The target is a KTSC domain-containing protein from Alkalicoccus.

Target sequence: MEWTNLHSGKFQRIGYDAEIKQLHVKLHDGRYIIFYEVRESDYVGMFSSSNMNDYFDTNIRGRFPEEEVYSRSSENEA

Starting nanobody, numbered sequentially along the chain: QVQLVETGGGLVQAGGSLRLSCVASGGSFDIYIMGWFRQAPGKERDFVAGIVIRSGSTYYQDSVKGRFTISRDNAKNTVYLQMNSLKPEDTAVYYCKAEARSRYNADLFEFVWGRGTLVTVSS

Predicted structure:
Amino acid sequence: MEWTNLHSGKFQRIGYDAEIKQLHVKLHDGRYIIFYEVRESDYVGMFSSSNMNDYFDTNIRGRFPEEEVYSRSSENEA
Amino acid sequence: QVQLVETGGGLVQAGGSLRLSCVASGGSFDIYIMGWFRQAPGKERDFVAGIVIRSGSTYYQDSVKGRFTISRDNAKNTVYLQMNSLKPEDTAVYYCKAEARSRYNADLFEFVWGRGTLVTVSS
Repeated sequence: MEWTNLHSGKFQRIGYDAEIKQLHVKLHDGRYIIFYEVRESDYVGMFSSSNMNDYFDTNIRGRFPEEEVYSRSSENEA
Repeated sequence: QVQLVETGGGLVQAGGSLRLSCVASGGSFDIYIMGWFRQAPGKERDFVAGIVIRSGSTYYQDSVKGRFTISRDNAKNTVYLQMNSLKPEDTAVYYCKAEARSRYNADLFEFVWGRGTLVTVSS
């Protein structure tokens, strides 16, 4: 899994693996979401877009099977 | 710190061709995608073409499909944009962009831009 860390917008880290077609997204609020069946062309849209947050919300969220992974870090559990 | 340098811009008559080059340099880095954007006066910077470095997969804006070809030379950390059948509408400053990670920077990622190269297509 190759990760790209982001310093602006809502994304802390993004990882994409073309062989298994998975997009992994870590948000600054601590949420970790896995998107399945994401083609390489869909991920390249994040590179090519003028606004990555808008592209994600419009073209990724709700358009692919997704699973939120519960974190076991202190950030998410007391 | 990774740097991108574009070359190959200039003045060309409509119907002509140009080849742009973008060389990535500056220490240790990993690059996933490289591509070209362009900005005409008074307009936003728009995507033109991109290439995934490891796979060689290419992506094009519809308006350049069939006329422009992006390619790579991984040994030289270079991508090329061959521009054929140029039109006055292609006049813009062309910028190289990369999705890169620097091993010496506290930041774990960056989108890196070149300084741009001017392409002018006369009618």

All structures here are computer models, and every effect on binding is a prediction drawn from them, not a measurement.

## Design 1: F109S

Binder F109, in CDR3, rests against target T4 and L6. Replacing it with serine is expected to raise affinity, and this design becomes the parent for what follows.

S109 hydrogen bonds to the backbone of target W3 and pairs backbone to backbone with N5. Binder D107 gains a salt bridge to R13 and F111 reaches T4, although S57 loses its hydrogen bond to E40. The likely benefit is that CDR3 can now lie along the target's N-terminal backbone.

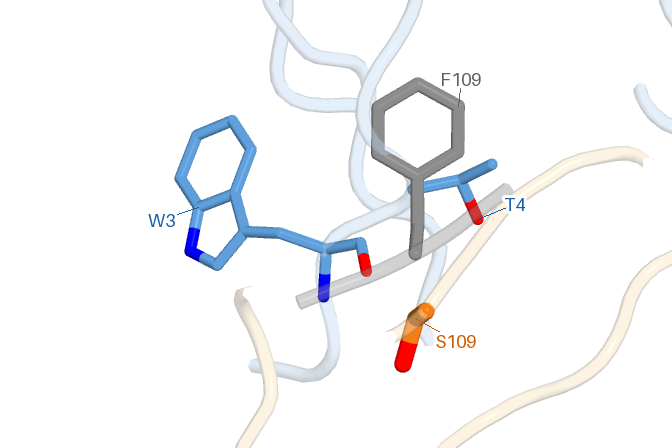
F109S beside target W3 and T4, with the old binder overlaid on the new pose, the old side chain in gray, the new one in orange and target residues in blue. Here and below, any dashes link polar atoms that lie close in one sampled model; the text goes by what most predictions agree on, which may be fewer bonds.

## Design 2: S28E

Binder S28, in CDR1, has no lasting contact with the target. Under S28E, predicted affinity moves upward, and the mutation is kept.

The glutamate makes no steady contact either. Over in CDR3, E110 picks up a hydrogen bond to target H7, but the contacts don't show how a change at 28 would cause that.

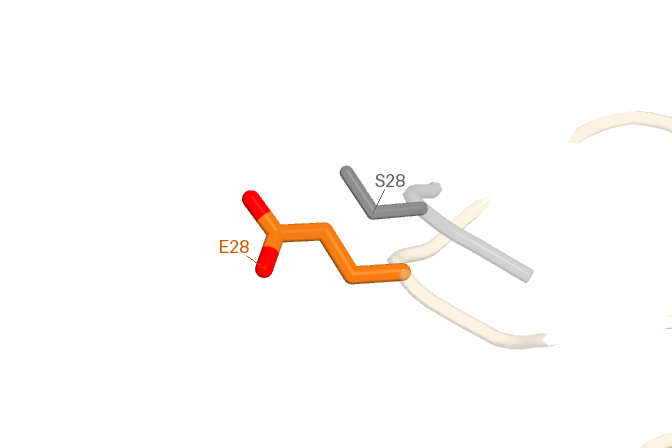
S28E, with no target residue near enough to draw.

## Design 3: V52E

Binder V52, in CDR2, sits against target E40. Compared with the parent, V52E comes out far worse in the prediction and is dropped.

The model cannot settle on a reliable pose. The mutation would put a carboxylate next to that of E40, so charge repulsion is a plausible cause.

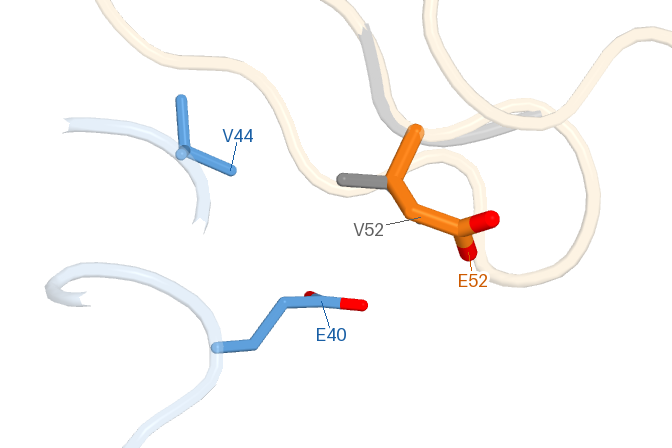
V52E with target E40 and V44.

## Design 4: D107P

Binder D107, in CDR3, forms a salt bridge with target R13. D107P is expected to lower affinity, so the parent stays.

The binder shifts, placing P107 against H24, Q3 against M1 and V112 against W3. Binder E99 loses its hold on T4, and R101 loses its salt bridge to E2. Proline removes a charge and restricts the backbone, and either could unseat this version of the loop.

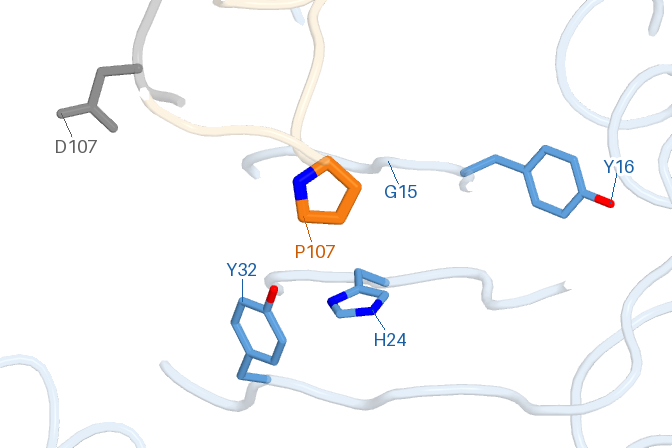
D107P with target G15, Y16, H24 and Y32, the old binder overlaid on the new pose.

## Design 5: I53S

Binder I53 lies in CDR2 and makes no steady contact with the target. With I53S, computed affinity rises, and this design becomes the parent.

Serine also stays clear of the target, so the contacts offer no explanation. An indirect effect on the shape of CDR2 is possible.

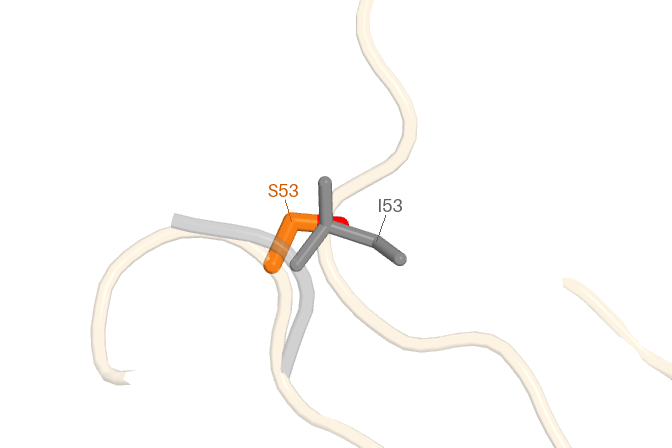
I53S, with no target residue within drawing range.

## Design 6: D107P

In the current parent, the backbone of binder D107 hydrogen bonds to target N5. Against this parent, D107P is predicted to be far worse and is discarded.

Again the pose moves and P107 lands on H24. Binder L108 meets target Y32 and S109 pairs with the backbone of I14, while E99 leaves T4 and R101 no longer rests on E2. With its present neighbors, proline seems to pull CDR3 out of register with the target.

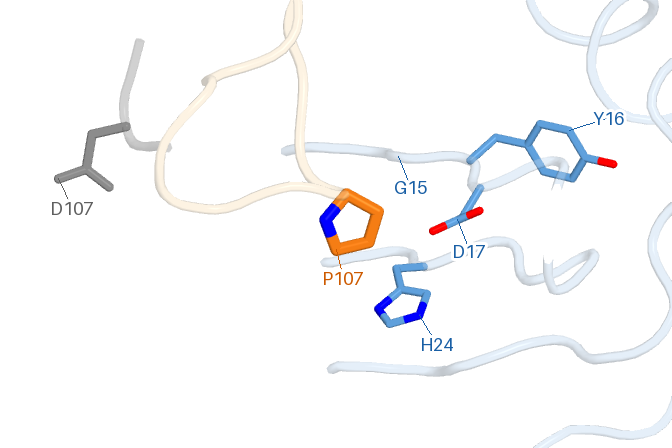
D107P near target G15, Y16, D17 and H24, with the old binder superposed on the new pose.

## Design 7: S109F

Binder S109 bonds through its backbone to target N5. Restoring the original phenylalanine is expected to lower affinity sharply, so serine stays.

The binder repositions, with F109 against I14 and M52 and the N5 pairing gone. Binder E99 gains contact with target F47 but gives up T4, and R101 slips off E2. The ring finds a hydrophobic resting place, apparently at the cost of a more valuable backbone alignment.

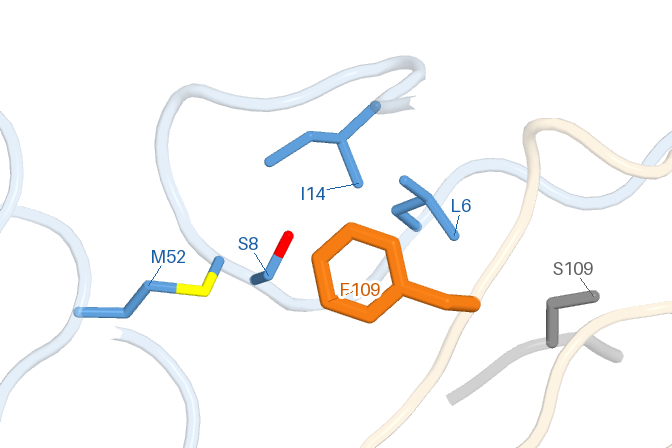
S109F among target L6, S8, I14 and M52, with the old binder laid over the new pose.

## Design 8: K97Y

Binder K97, at the base of CDR3, lies against target F47 and hydrogen bonds to its backbone. Under K97Y, predicted affinity falls steeply, and the mutation is rejected.

No dependable pose emerges. Lysine offers a flexible, greasy stem for the ring and an amine for the backbone carbonyl, a combination that rigid tyrosine probably cannot reproduce.

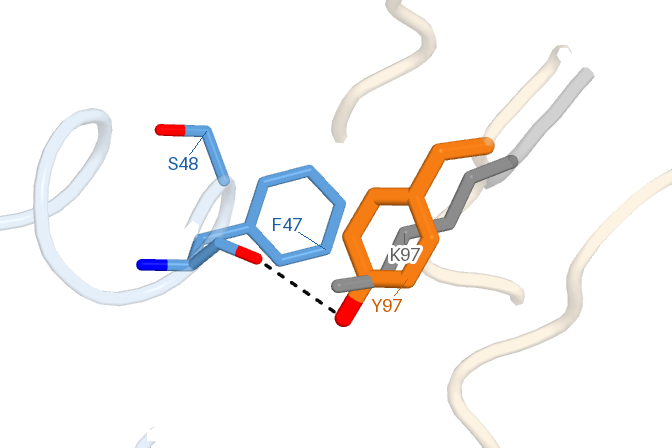
K97Y next to target F47 and S48.

## Design 9: M34L+R54F+R101P

Binder M34, in CDR1, only grazes target F47. R54 in CDR2 and R101 in CDR3 form salt bridges with target E2, and R101 also rests on E2 and hydrogen bonds to the backbone of Y16. The combination is predicted to bind far worse than the parent and is dropped.

The model gives no trustworthy pose. Stripping the positive charge from around E2 is a reasonable suspect, but the mutations cannot be judged separately here.

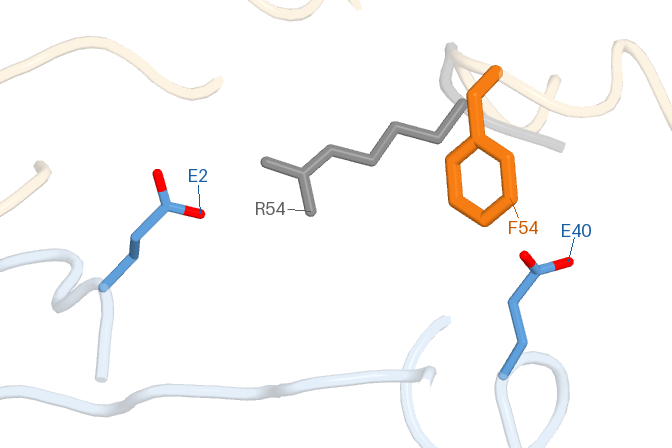
R54F with target E2 and E40, the variant overlaid on the parent's pose.

## Design 10: F29I+Y104R+N105R

Binder F29 in CDR1, and Y104 and N105 in CDR3, have no steady target contacts. Together, these mutations are expected to leave affinity about intact, and the parent is retained.

The new side chains stay off the target too. Binder Y32 trades Y16 for E2, E99 gains target F47, and S109 pairs with the backbone of W3. R101 loses its packing on E2 and its bond to Y16. These gains and losses may simply cancel.

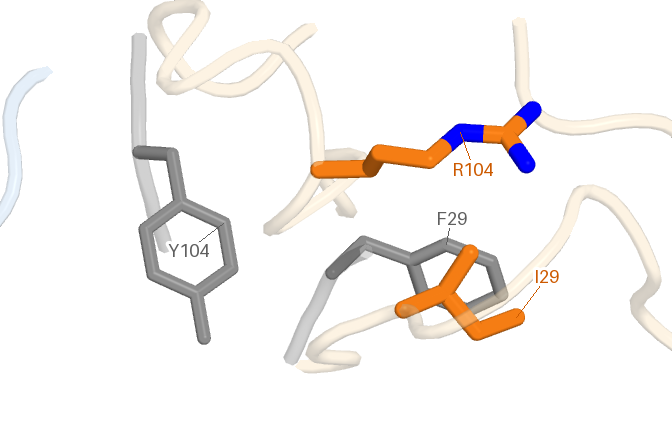
F29I and Y104R, with no target residue close enough to show.

## Design 11: K97V

Binder K97 touches both the ring and the backbone of target F47. With K97V, modeled affinity drops a long way, so lysine remains.

Valine still touches F47 but cannot make the hydrogen bond, and binder F111 loses contact with M52. Taken with K97Y, this suggests that the position needs lysine's reach and amine as well as a hydrophobic surface.

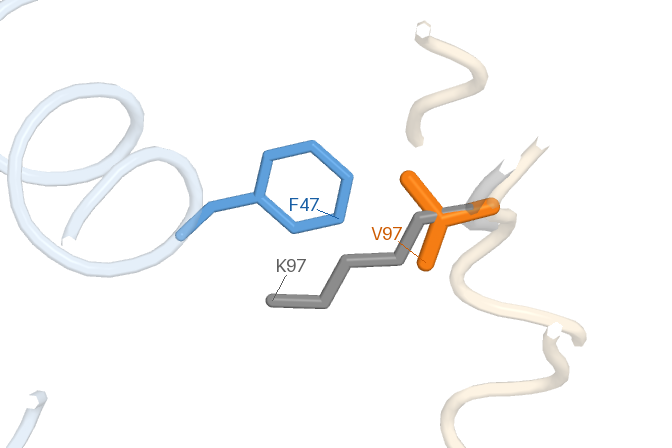
K97V against target F47.

## Design 12: Y59H+D107S+F111Q

Binder Y59, in CDR2, hydrogen bonds to target E40 and covers S41 and V44. D107 bonds through its backbone to N5, and F111, in CDR3, nestles among target T4, L6, I14, F47 and M52. The prediction puts this design far below the parent, and it is set aside.

There is no reliable pose to inspect. Polar glutamine looks a poor match for the largely hydrophobic pocket around F111, and histidine is shorter than tyrosine, but no single mutation can be blamed.

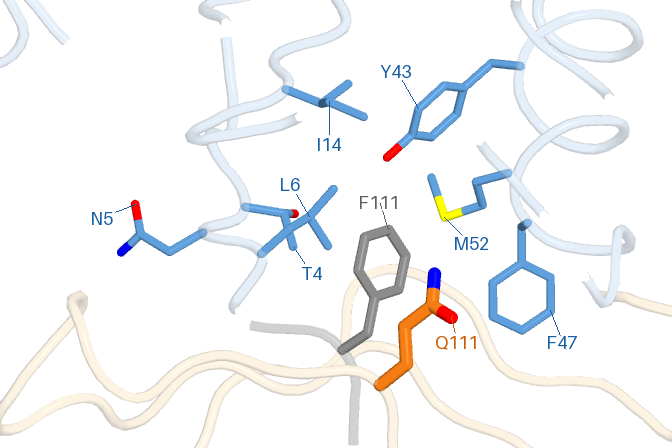
F111Q surrounded by target T4, L6, I14, Y43, F47 and M52.

## Design 13: V52D

Binder V52 presents a small nonpolar side chain to target E40. V52D is expected to weaken binding greatly and is not kept.

D52 still touches E40, now bringing like charges together. Binder Y32 loses Y16 and Y43, and R101 loses its bond to Y16, though they gain hydrogen bonds to E2 and T4, respectively. Both acids tried at 52 fare badly, which points to repulsion from E40.

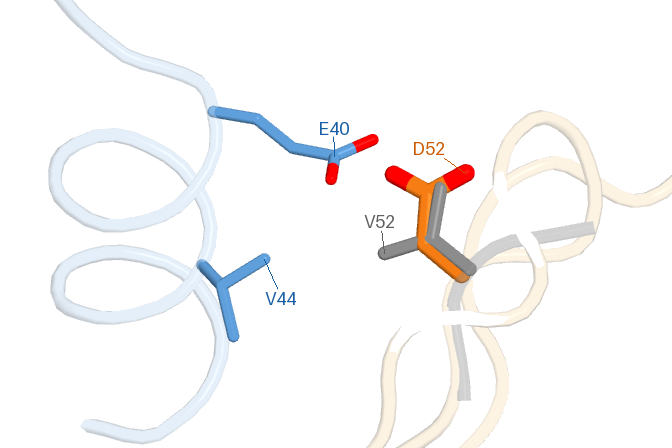
V52D with target E40 and V44.

## Design 14: Y32K+I33F+S109E

In CDR1, binder Y32 leans on target Y16 and Y43, and I33 on target Y43 and F47. S109 holds N5 through its backbone. Under these mutations, computed affinity moves far downward, and the parent stands.

The model finds no convincing pose. The CDR1 changes could spoil the fit against the target's aromatic rings, and E109 could repel target E2, but their effects cannot be untangled.

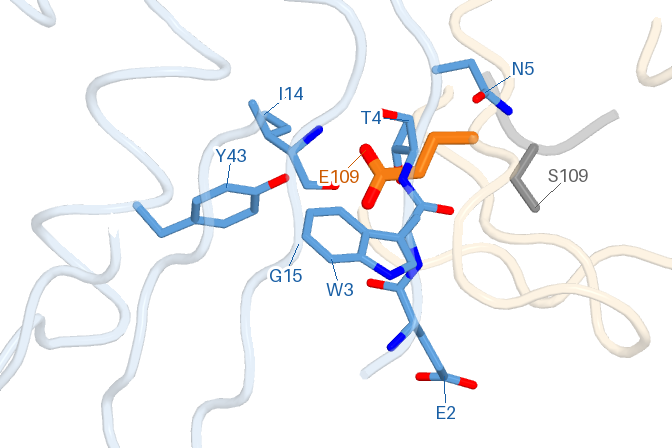
S109E near target E2, W3, T4 and N5, with the variant placed on the parent's pose.

## Design 15: E99Q

Binder E99, in CDR3, hydrogen bonds to target T4 and Y43 and fits closely against them. Relative to the parent, E99Q is predicted to be far worse, so glutamate stays.

Glutamine keeps the hydrogen bonds but loses the close packing. Binder Y32 and R101 also let go of Y16, and I33 of Y43. A charged carboxylate is generally a stronger acceptor than an amide, which may be what holds this region snug.

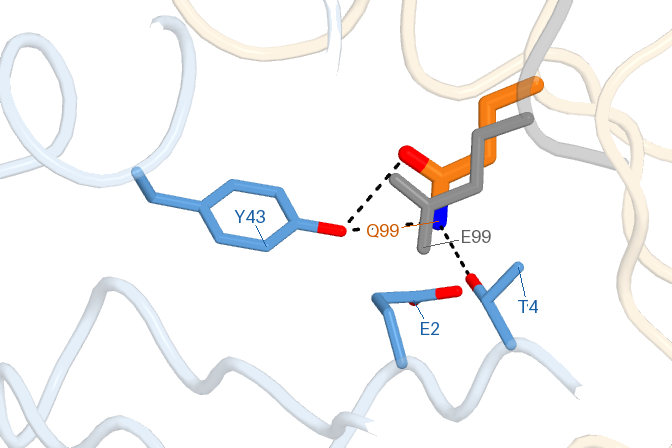
E99Q with target E2, T4 and Y43.

## Design 16: S57D

Binder S57, in CDR2, hydrogen bonds to target E40. S57D is expected to reduce affinity and is left behind.

Aspartate replaces that bond with a negative charge close to E40. Binder Y59 loses its own bond to E40, although Y32 gains one. As at position 52, repulsion is the likely problem.

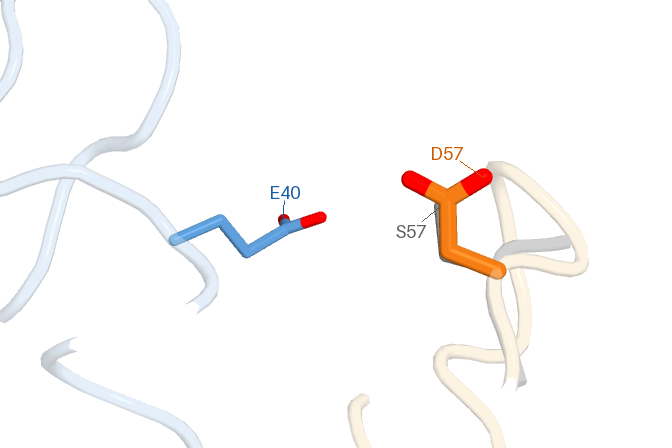
S57D beside target E40.

## Design 17: R101N

Binder R101 lies along target E2, forms a salt bridge with it and hydrogen bonds to the backbone of Y16. With R101N, predicted affinity falls sharply, and arginine is retained.

The shorter, neutral asparagine makes no lasting contact. Binder S109 also loses a backbone hydrogen bond to N5, and E110 its bond to H7. Arginine's length and charge probably help anchor the whole loop.

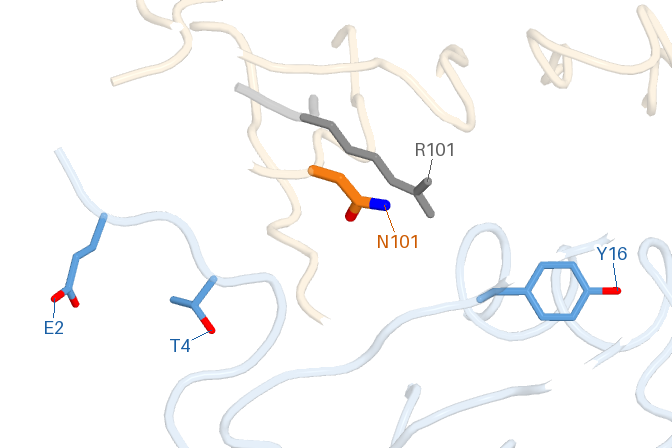
R101N with target E2, T4 and Y16.

## Design 18: F29I+D107P+S109Y

Binder F29 has no steady target contact, while D107 and S109 bond through their backbones to target N5. This combination is predicted to bind better than the parent and replaces it.

Y109 stretches along target E2, W3 and T4, hydrogen bonds to E2, and pairs with the backbone of W3 and N5. I29 and P107 make no steady contact. Binder L108 gains N5 and R13, and E99 gains target F47, while Y32 and R101 lose Y16 and R101 no longer rests on E2.

Tyrosine's hydroxyl may let a ring sit here without breaking the backbone pairing, as phenylalanine did. No mutation is isolated, however, and since D107P alone was unfavorable, its effect seems to depend on its companions.

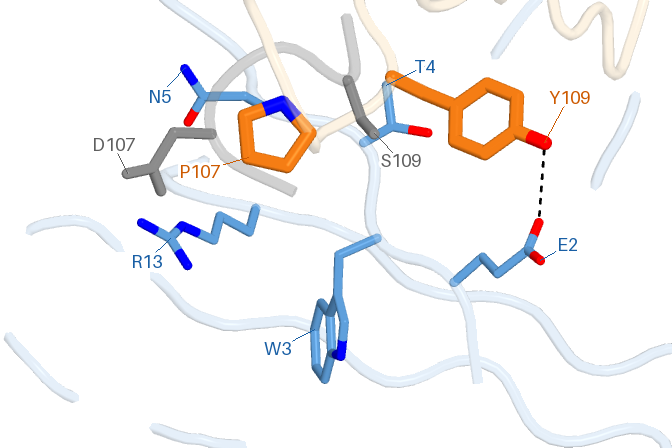
S109Y and D107P with target E2, W3, T4, N5 and R13.

## What this target wants

Design 18 is the best overall. It differs from the start by S28E+F29I+I53S+D107P+F109Y, has a confidently modeled interface and is predicted to bind far better.

Final sequence: QVQLVETGGGLVQAGGSLRLSCVASGGEIDIYIMGWFRQAPGKERDFVAGIVSRSGSTYYQDSVKGRFTISRDNAKNTVYLQMNSLKPEDTAVYYCKAEARSRYNAPLYEFVWGRGTLVTVSS

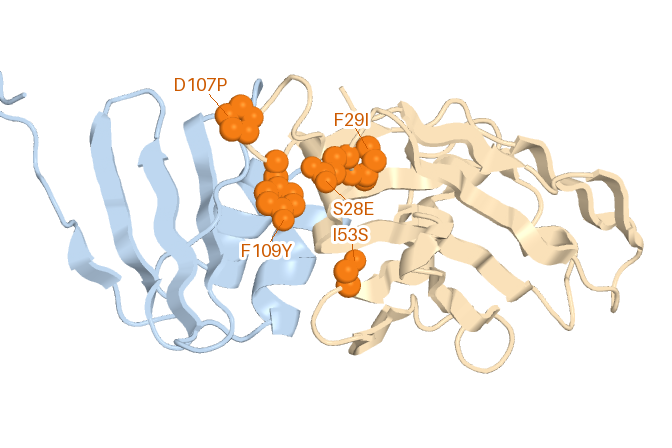
The final complex, with the target in pale blue, the binder in pale orange and side chains that differ from the start as orange spheres.

The predictions favor a CDR3 that pairs with the target backbone at W3 and N5. Serine at binder position 109 allows the N5 pairing, as does tyrosine in the final combination, while phenylalanine does not. Binder E99 is best left as a glutamate bridging T4 and Y43. Target E2 favors positive partners, with direct evidence for binder R101 and additional contact from R54.

Around target F47, the models favor hydrophobic cover from binder I33, F37 and F111, plus a lysine at 97 to reach the backbone. Binder Y32 covers Y43, though it, I33 and F111 were only changed in combinations. Target E40 is best met by neutral side chains: nonpolar V52 and the hydroxyls of S55, S57 and Y59.

The predictions argue against acids at binder positions 52 and 57, against giving up the charged side chains at 97, 99 and 101, and against proline at 107 as a lone change. They also favor E28 and S53, for reasons the contacts leave unexplained.